Nanobody variants against the glutamine transport ATP-binding protein GlnQ

The target is GlnQ, the ATP-binding subunit of a bacterial glutamine transporter. The site is a group of helices and neighboring loops that mixes nonpolar side chains with lysines and glutamates.

Target sequence: MSMIEVKNVTKSFGDLTVLKDFSVDFNQEGVTVLLGPSGTGKSTLLRCINALETIDSGDIIVNGLSVKEKKNLRQIRLDCGMVFQKTVLFPHLNVMQNLTMSPVKLLKMNKKEAEEKANFYLKMVGLESKAQAMHNELSGGEQQRIAIARALMMNPKALLLDEVTSALDPEMTSEVLKILETLAGEGVCMLCVTHEMQFARHVASRIIFMDKGIAAADETAENFFSVVRKENERIAKFLQFIGE

Starting nanobody (VHH) sequence: EVQLVESGGGLVQPGGSLTLSCAASGFTFSQRAMAWYRQAPGKKRELVAGINIYGRTGYMDSVKGRFTISRDNAKNSVYLQMNSLRAEDTAVYYCATGNFIIVSLLRDERFITLWGQGTLVTVSS

Structure prediction before any mutation:
């Protein structure tokens, strides 16, 4: 049984169709990397899965729940932890409050348990001293690591990661990628929009190359980097452009 | 009350089997990775096995194929089935957890926030 099923999804913004009768299934575990040129629907797909964007037609089933039923949307968002390229912390809440609000209100976690869990994840991301900080006291990299910790507070069944390291320097990128590798080893289903090719080669089980609203390739990572890149000029040119 | 209570220890002959149980209370059991540690006399406490919230397991090399960790979220319990026991398995066995979901972090005792009292397993002819 798949964790996420995308069934014949079309999504347009005005006259621009960004997903075109798009179908794909994602397993209960494994790391899938979405590659392709900008504007080809990668981030839109993640947002549709997390029910942050409505679909125009088709259906998306997350852990057995259709996004077409309003009653399911809360649980779908609980099951899918979404982390954006530009993190948005609640600006009126400090770090501890950002981490604990949703577990307490939505999972009914008691406040002491939530604070202990938050402190643990802050230690894991190297920010235990920042628990009382406000967003304007944090670097972009620190905010991104807190966003990852916030997603983990909800014990997601899947992580949807939209270029989470692209605005980070190399040292911060390395720390975030180590966290993601650890989660991959624990069996978390992960969908990543990223151009971090060392990460993709090391941990991805599957590569989907998206172009013009369709999946132009959908391969094991091994096959993609060895065979498909040699036989597909569009993919070869794309990989050459990003330094592969 | 937040606690872990082990049971099932005892005296067993080499080659025998034993099942350890650990009952958890006072926290959201389904949201935590769980571990069994052991400490033989005069030795450091060591990780034996761990299980994450998704059911993925990990074992120390000397017990692979002989021990099985499992969990029952409905009963708030974690178990260690120990088969083909050897004298070197003699130890006090501890149920342990931290406030996280990741098994690999259970190897580092600094991340363990809750320990049981322990149950003695003696393997002797």
């Amino acid at each position: 049984m798949s964790m996420i099923e995308v069934k014949n999804v079309t999504k347009s913004f005005g006259d621009l169709t960004v997903l075109k009768d798009f179908s794909v299934d994602f397993n209960q575990e494994g790391v899938t990397v979405l590659l392709g040129p900008s504007g080809t629907g990668k981030s839109t797909l993640l947002r549709c899965i997390n029910a942050l964007e409505t679909i125009d037609s088709g259906d998306i089933i997350v852990n057995g729940l259709s996004v077409k039923e309003k009653k399911n949307l809360r649980q779908i968002r609980l099951d899918c932890g979404m982390v954006f390229q530009k993190t948005v912390l609640f600006p009126h809440l400090n770090v501890m409050q950002n981490l604990t609000m949703s577990p307490v209100k939505l999972l009914k976690m008691n406040k002491k348990e939530a604070e202990e869990k938050a402190n643990f994840y802050l230690k894991m991301v190297g920010l235990e001293s920042k628990a009382q900080a406000m967003h304007n006291e944090l670097s972009g990299g620190e905010q991104q690591r807190i966003a990852i910790a916030r997603a983990l507070m909800m014990n997601p069944k899947a992580l949807l990661l939209d270029e989470v390291t692209s605005a980070l320097d190399p040292e911060m990128t390395s720390e975030v990628l180590k966290i993601l590798e650890t989660l991959a080893g624990e069996g978390v289903c992960m969908l990543c929009v990223t151009h971090e090719m060392q990460f993709a080669r090391h941990v991805a089980s599957r590569i989907i190359f998206m172009d013009k609203g369709i999946a132009a390739a959908d391969e094991t990572a091994e096959n993609f980097f060895s065979v498909v890149r040699k036989e597909n000029e569009r993919i070869a040119k794309f990989l050459q452009f990003i330094g592969e | 009350e937040v606690q872990l209570v082990e049971s099932g220890g005892g005296l067993v002959q080499p080659g025998g089997s034993l099942t350890l149980s650990c009952a958890a209370s006072g926290f959201t059991f389904s949201q935590r990775a769980m571990a069994w540690y052991r400490q033989a006399p005069g030795k450091k406490r060591e990780l034996v096995a761990g299980i994450n919230i998704y059911g993925r397991t990990g074992y120390m090399d000397s017990v692979k194929g002989r021990f099985t960790i499992s969990r029952d979220n409905a009963k708030n319990s974690v178990y260690l089935q120990m088969n083909s026991l050897r004298a070197e398995d003699t130890a006090v066995y501890y149920c342990a957890t931290g406030n996280f979901i990741i098994v690999s972090l259970l190897r580092d005792e600094r991340f363990i926030t809750l320990w049981g009292q322990g149950t003695l397993v003696t393997v002797s002819s």

Numbering is sequential along each chain and follows no antibody scheme. On the target, the helical part of the site includes E113, E116, K117, F120, Y121, K123, M124, L152 and T182 through E186, while loops supply E29, N155, G187 and V188. All structures and outcomes here come from computation, and none has been measured. Every mutation is in the binder, and each mutant is compared with the parent sequence, meaning the best design up to that point.

1. N99H with F100S, both in CDR3, is predicted to improve binding, and the pair enters the parent sequence. Binder N99 hydrogen bonds to the backbone of target E113, whereas histidine rests against target E113 and K117. The small serine keeps the contact that phenylalanine makes with target F120, and binder R32 gains a salt bridge to target E113. Neither mutation can be credited alone.

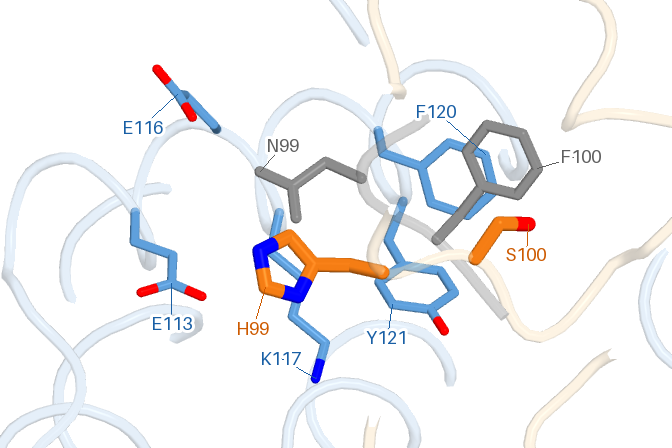
N99H and F100S near target E113, K117 and F120, with old side chains in gray, new ones in orange and target residues in blue. Throughout, dashed lines are the polar contacts of just the one model drawn; the text follows the consensus of the predictions, so the two can differ.

2. R110D in CDR3 is predicted to be advantageous and is carried forward. The arginine places a positive charge close to target K123, while aspartate forms a salt bridge with that lysine. Turning repulsion into attraction is the likely source of the gain.

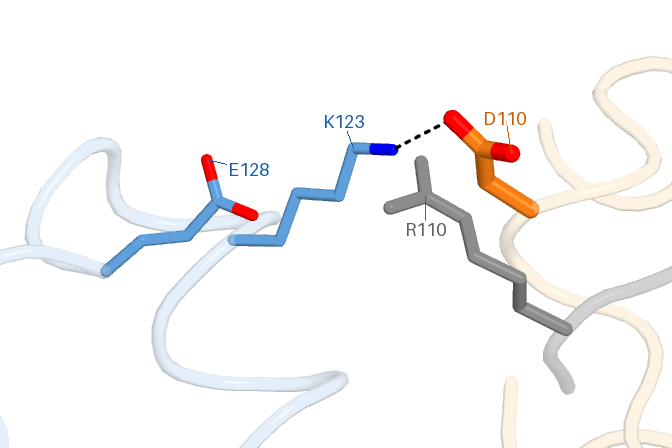
R110D with target K123 and E128.

3. Y54R in CDR2 is predicted to impair binding severely, so the parent sequence stands. The tyrosine lies against target P156, G187 and V188 and hydrogen bonds to the P156 backbone. Arginine only grazes this area, which suggests that a flexible, charged chain is a poor substitute for a flat ring on these loops.

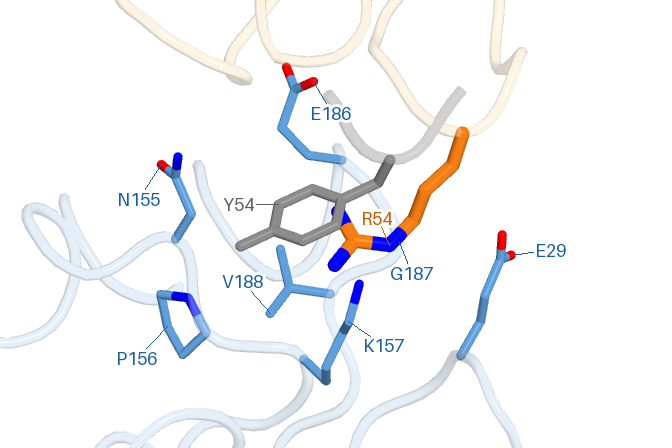
Y54R with target E29, P156, K157, G187 and V188.

4. R56N in CDR2 is predicted to be highly damaging and is dropped. The arginine forms a salt bridge with target E29, hydrogen bonds to the backbone of target G185 and leans on target E186. Asparagine still hydrogen bonds to E29 and finds the E186 backbone, but it probably lacks the charge and reach that suit this acidic patch.

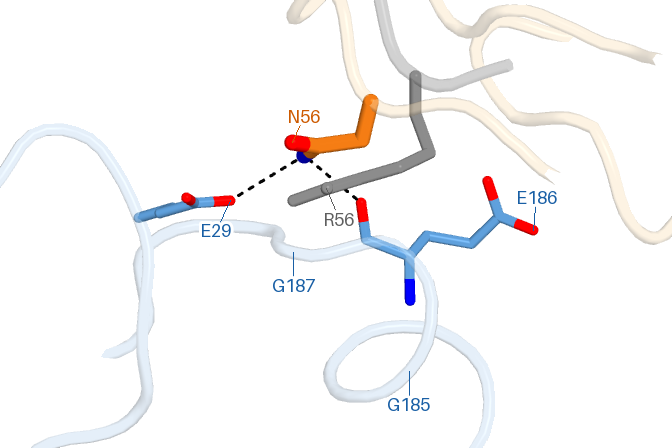
R56N with target E29, G185, E186 and G187.

5. Q31L in CDR1 with I102R in CDR3 is predicted to impair binding greatly, and neither is kept. In the parent sequence, binder Q31 hydrogen bonds to target N155, and binder I102 nestles among target M124, T182, L183 and E186. The mutant cannot be placed reliably on the target, so its contacts are unknown. A charge in a largely nonpolar spot is a plausible cause, but losing the glutamine amide may also matter.

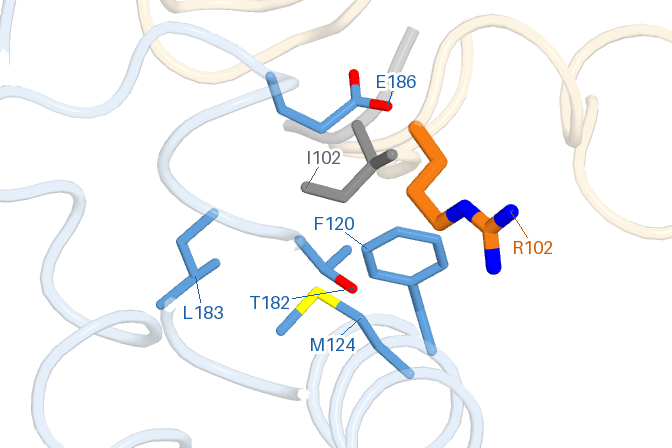
I102R with target M124, T182, L183 and E186.

6. Y54L is predicted to be very damaging, and tyrosine stays. Leucine touches target E29 and G187 but gives up the packing against target P156 and V188, along with the hydrogen bond to the P156 backbone. Taken with Y54R, this implies that the position needs the size or shape of a ring, and that nonpolar character is not enough.

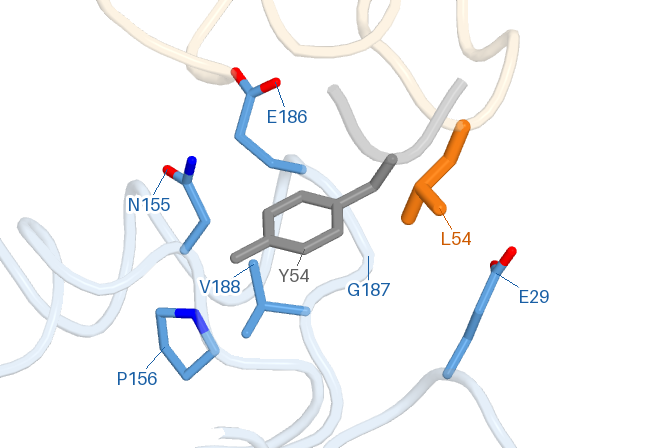
Y54L with target E29, P156, G187 and V188.

7. R56K with I102A is predicted to impair binding and is set aside. Lysine retains the contacts with target G185 and E186 but, despite its charge, makes no salt bridge to target E29. Alanine touches only target E186, leaving target M124, T182 and L183 behind. The salt bridge from binder D110 to target K123 also disappears, and the cost cannot be divided between the two mutations.

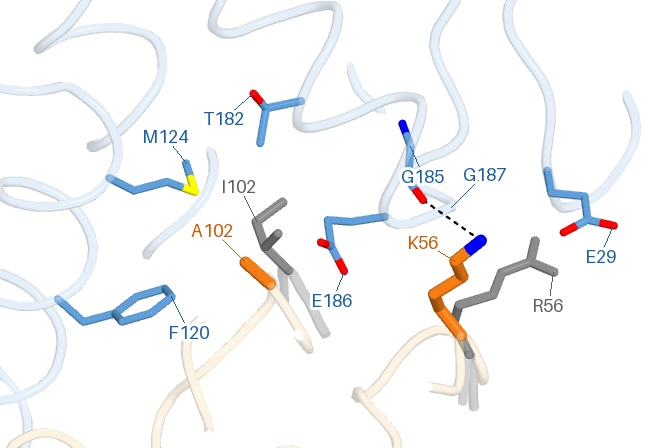
R56K and I102A with target E29, M124, T182, G185 and E186.

8. N52S with Y54R, both in CDR2, is predicted to be severely damaging, leaving the parent sequence unchanged. Binder N52 hydrogen bonds to both the side chain and the backbone of target E186, while serine makes no lasting contact. Arginine trades the tyrosine's contacts for a hydrogen bond to target Q28. Because Y54R is already very damaging alone, this mutant says little about N52S.

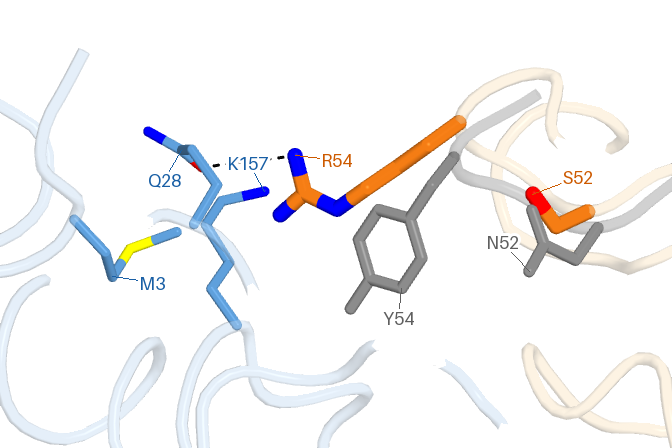
N52S and Y54R with target M3, Q28 and K157, the old binder superimposed on the new pose.

9. I102L is predicted to be damaging and is not retained. Leucine keeps the contact with target E186 but loses those with target M124, T182 and L183. Since the two side chains are the same size and differ in where they branch, the fit here appears to depend on shape.

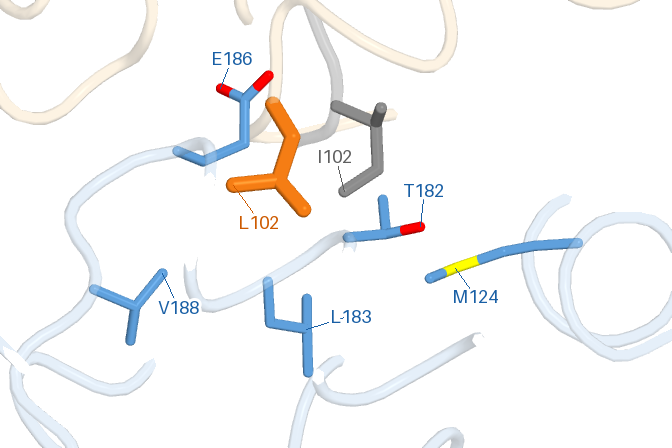
I102L with target M124, T182, L183 and E186.

10. Q31Y is predicted to impair binding, so glutamine remains. Tyrosine still lies against target N155 but no longer hydrogen bonds to it. Elsewhere CDR3 gains hydrogen bonds while losing packing against target T182 and L183. The missing amide pairing may explain the result, although those wider shifts could contribute.

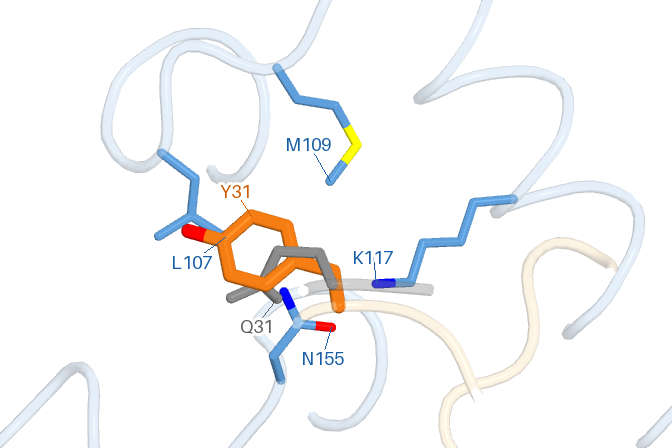
Q31Y with target L107, M109, K117 and N155.

11. G98A with I101F, both in CDR3, is predicted to improve binding, and this mutant becomes the parent sequence. Glycine has no stable contact, whereas alanine meets target F120. Phenylalanine exchanges the isoleucine's contact with target L183 for contacts with target L152 and V188. New hydrogen bonds also link binder S100 to target Y121 and binder H99 to target E116. Fuller coverage of the nonpolar surface is a reasonable explanation, though neither mutation is tested separately.

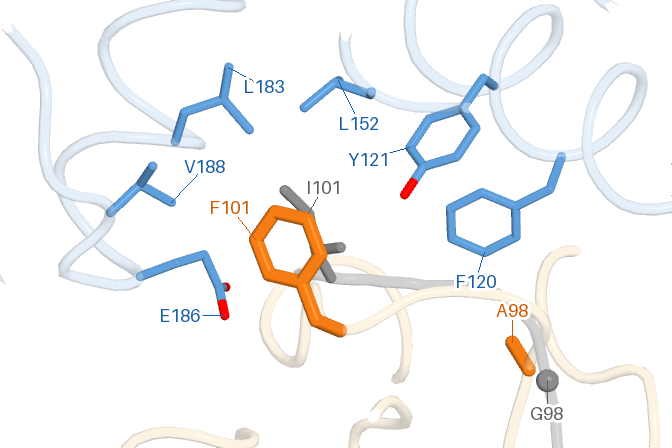
G98A and I101F with target F120, Y121, L152, L183 and V188.

12. H99N, which restores the starting residue, is predicted to be advantageous and is adopted. Histidine hydrogen bonds to target E116 and rests on both E116 and K117, while asparagine keeps only the K117 contact. The contacts do not explain the gain. The result raises doubt that N99H helps in mutant 1, but the neighboring residues differ between the two comparisons.

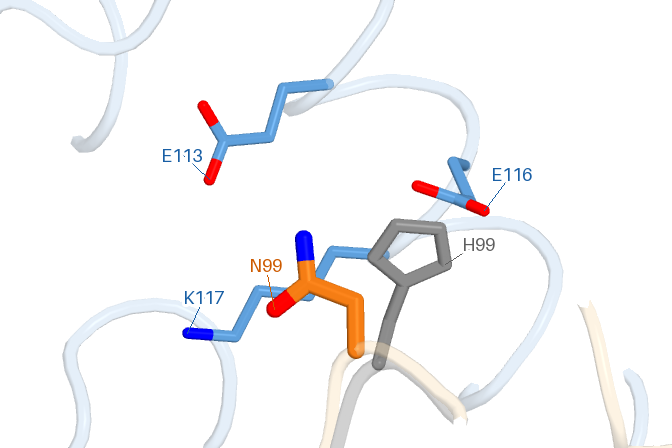
H99N with target E113, E116 and K117.

13. I102F with V103K, both in CDR3, is predicted to be highly damaging and is discarded. In the parent sequence, binder I102 fits against target F120, M124, L183 and E186, and the backbone of binder V103 hydrogen bonds to target E186. No dependable bound arrangement emerges for the mutant. The ring may be too bulky or the lysine poorly accommodated, and the two possibilities cannot be separated.

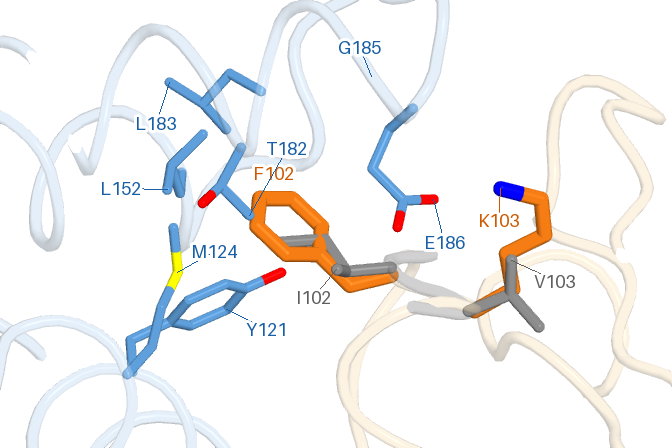
I102F and V103K with target M124, T182, L183 and E186.

14. Y54F is predicted to be tolerated, with essentially no change, and the parent sequence keeps tyrosine. Both rings lie against target E29, E186, G187 and V188, and in this background the tyrosine already lacks its hydrogen bond to target P156. The hydroxyl therefore seems dispensable, while the arginine and leucine mutants point to the ring as the useful part.

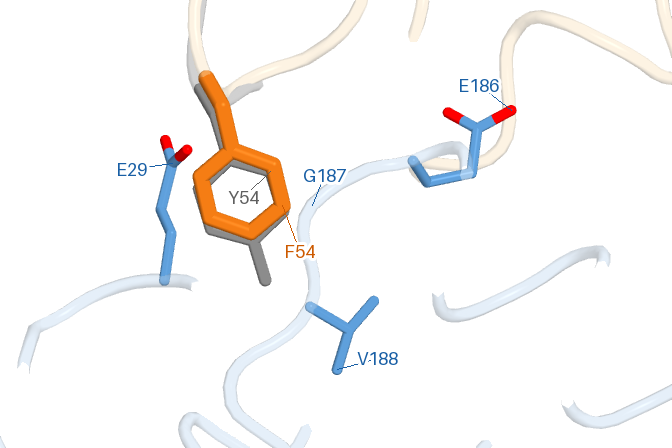
Y54F with target E29, E186, G187 and V188.

15. N99F is predicted to impair binding sharply, and asparagine is retained. Phenylalanine extends the contact with target K117 to include target E116 and F120. However, binder Y54 loses its packing against target G187 and V188, and binder F101 also leaves V188. The large ring may gain local contact at the price of unseating other parts of the interface.

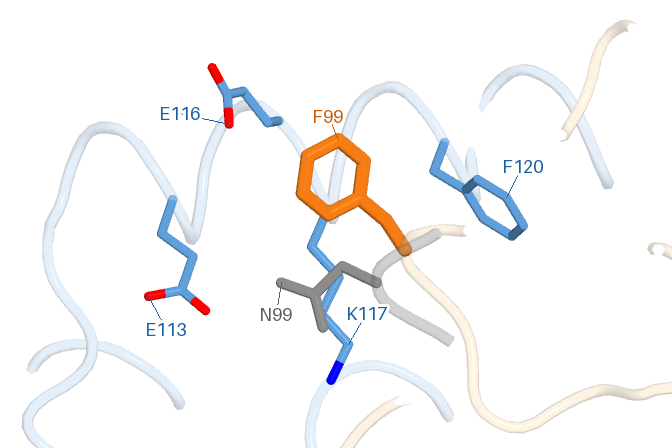
N99F with target E113, E116, K117 and F120.

The best design overall is mutant 12, which differs from the start by G98A, F100S, I101F and R110D. It is predicted to bind far better than the starting nanobody, and its interface is modelled with confidence.

Final sequence: EVQLVESGGGLVQPGGSLTLSCAASGFTFSQRAMAWYRQAPGKKRELVAGINIYGRTGYMDSVKGRFTISRDNAKNSVYLQMNSLRAEDTAVYYCATANSFIVSLLRDEDFITLWGQGTLVTVSS

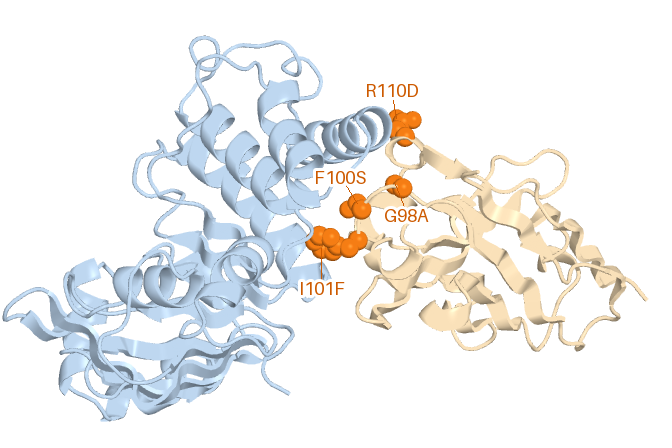
The whole final complex, with the target in pale blue, the binder in pale orange and the side chains that differ from the start as orange spheres.

Against this target, the predictions favor a CDR3 that covers the nonpolar surface with closely fitted side chains. Binder A98, I102, L105 and F111 gather around target F120, the last three also touch target M124, and binder F101 reaches target L152 and V188. Isoleucine is preferred at binder position 102, even over leucine. Small polar residues suit the final loop at positions 99 and 100, with asparagine against target K117 and serine hydrogen bonded to target Y121. Near target K123, aspartate is favored over arginine at binder position 110, although its contact in the final model is a backbone hydrogen bond instead of the earlier salt bridge.

In the other binder loops, the predictions favor an aromatic ring at position 54, arginine at 56 to pair with target E29, and glutamine at 31 to hydrogen bond with target N155. Target E186 is a hub for hydrogen bonds from binder N52, V103 and S104, though none of these is varied alone. The predictions argue against a positive charge at binder position 110, a short neutral residue at 56, loss of the ring at 54 and a bulky ring at 99. Arginine, alanine and phenylalanine at 102 also warrant caution, with the caveat that each appears only alongside another mutation.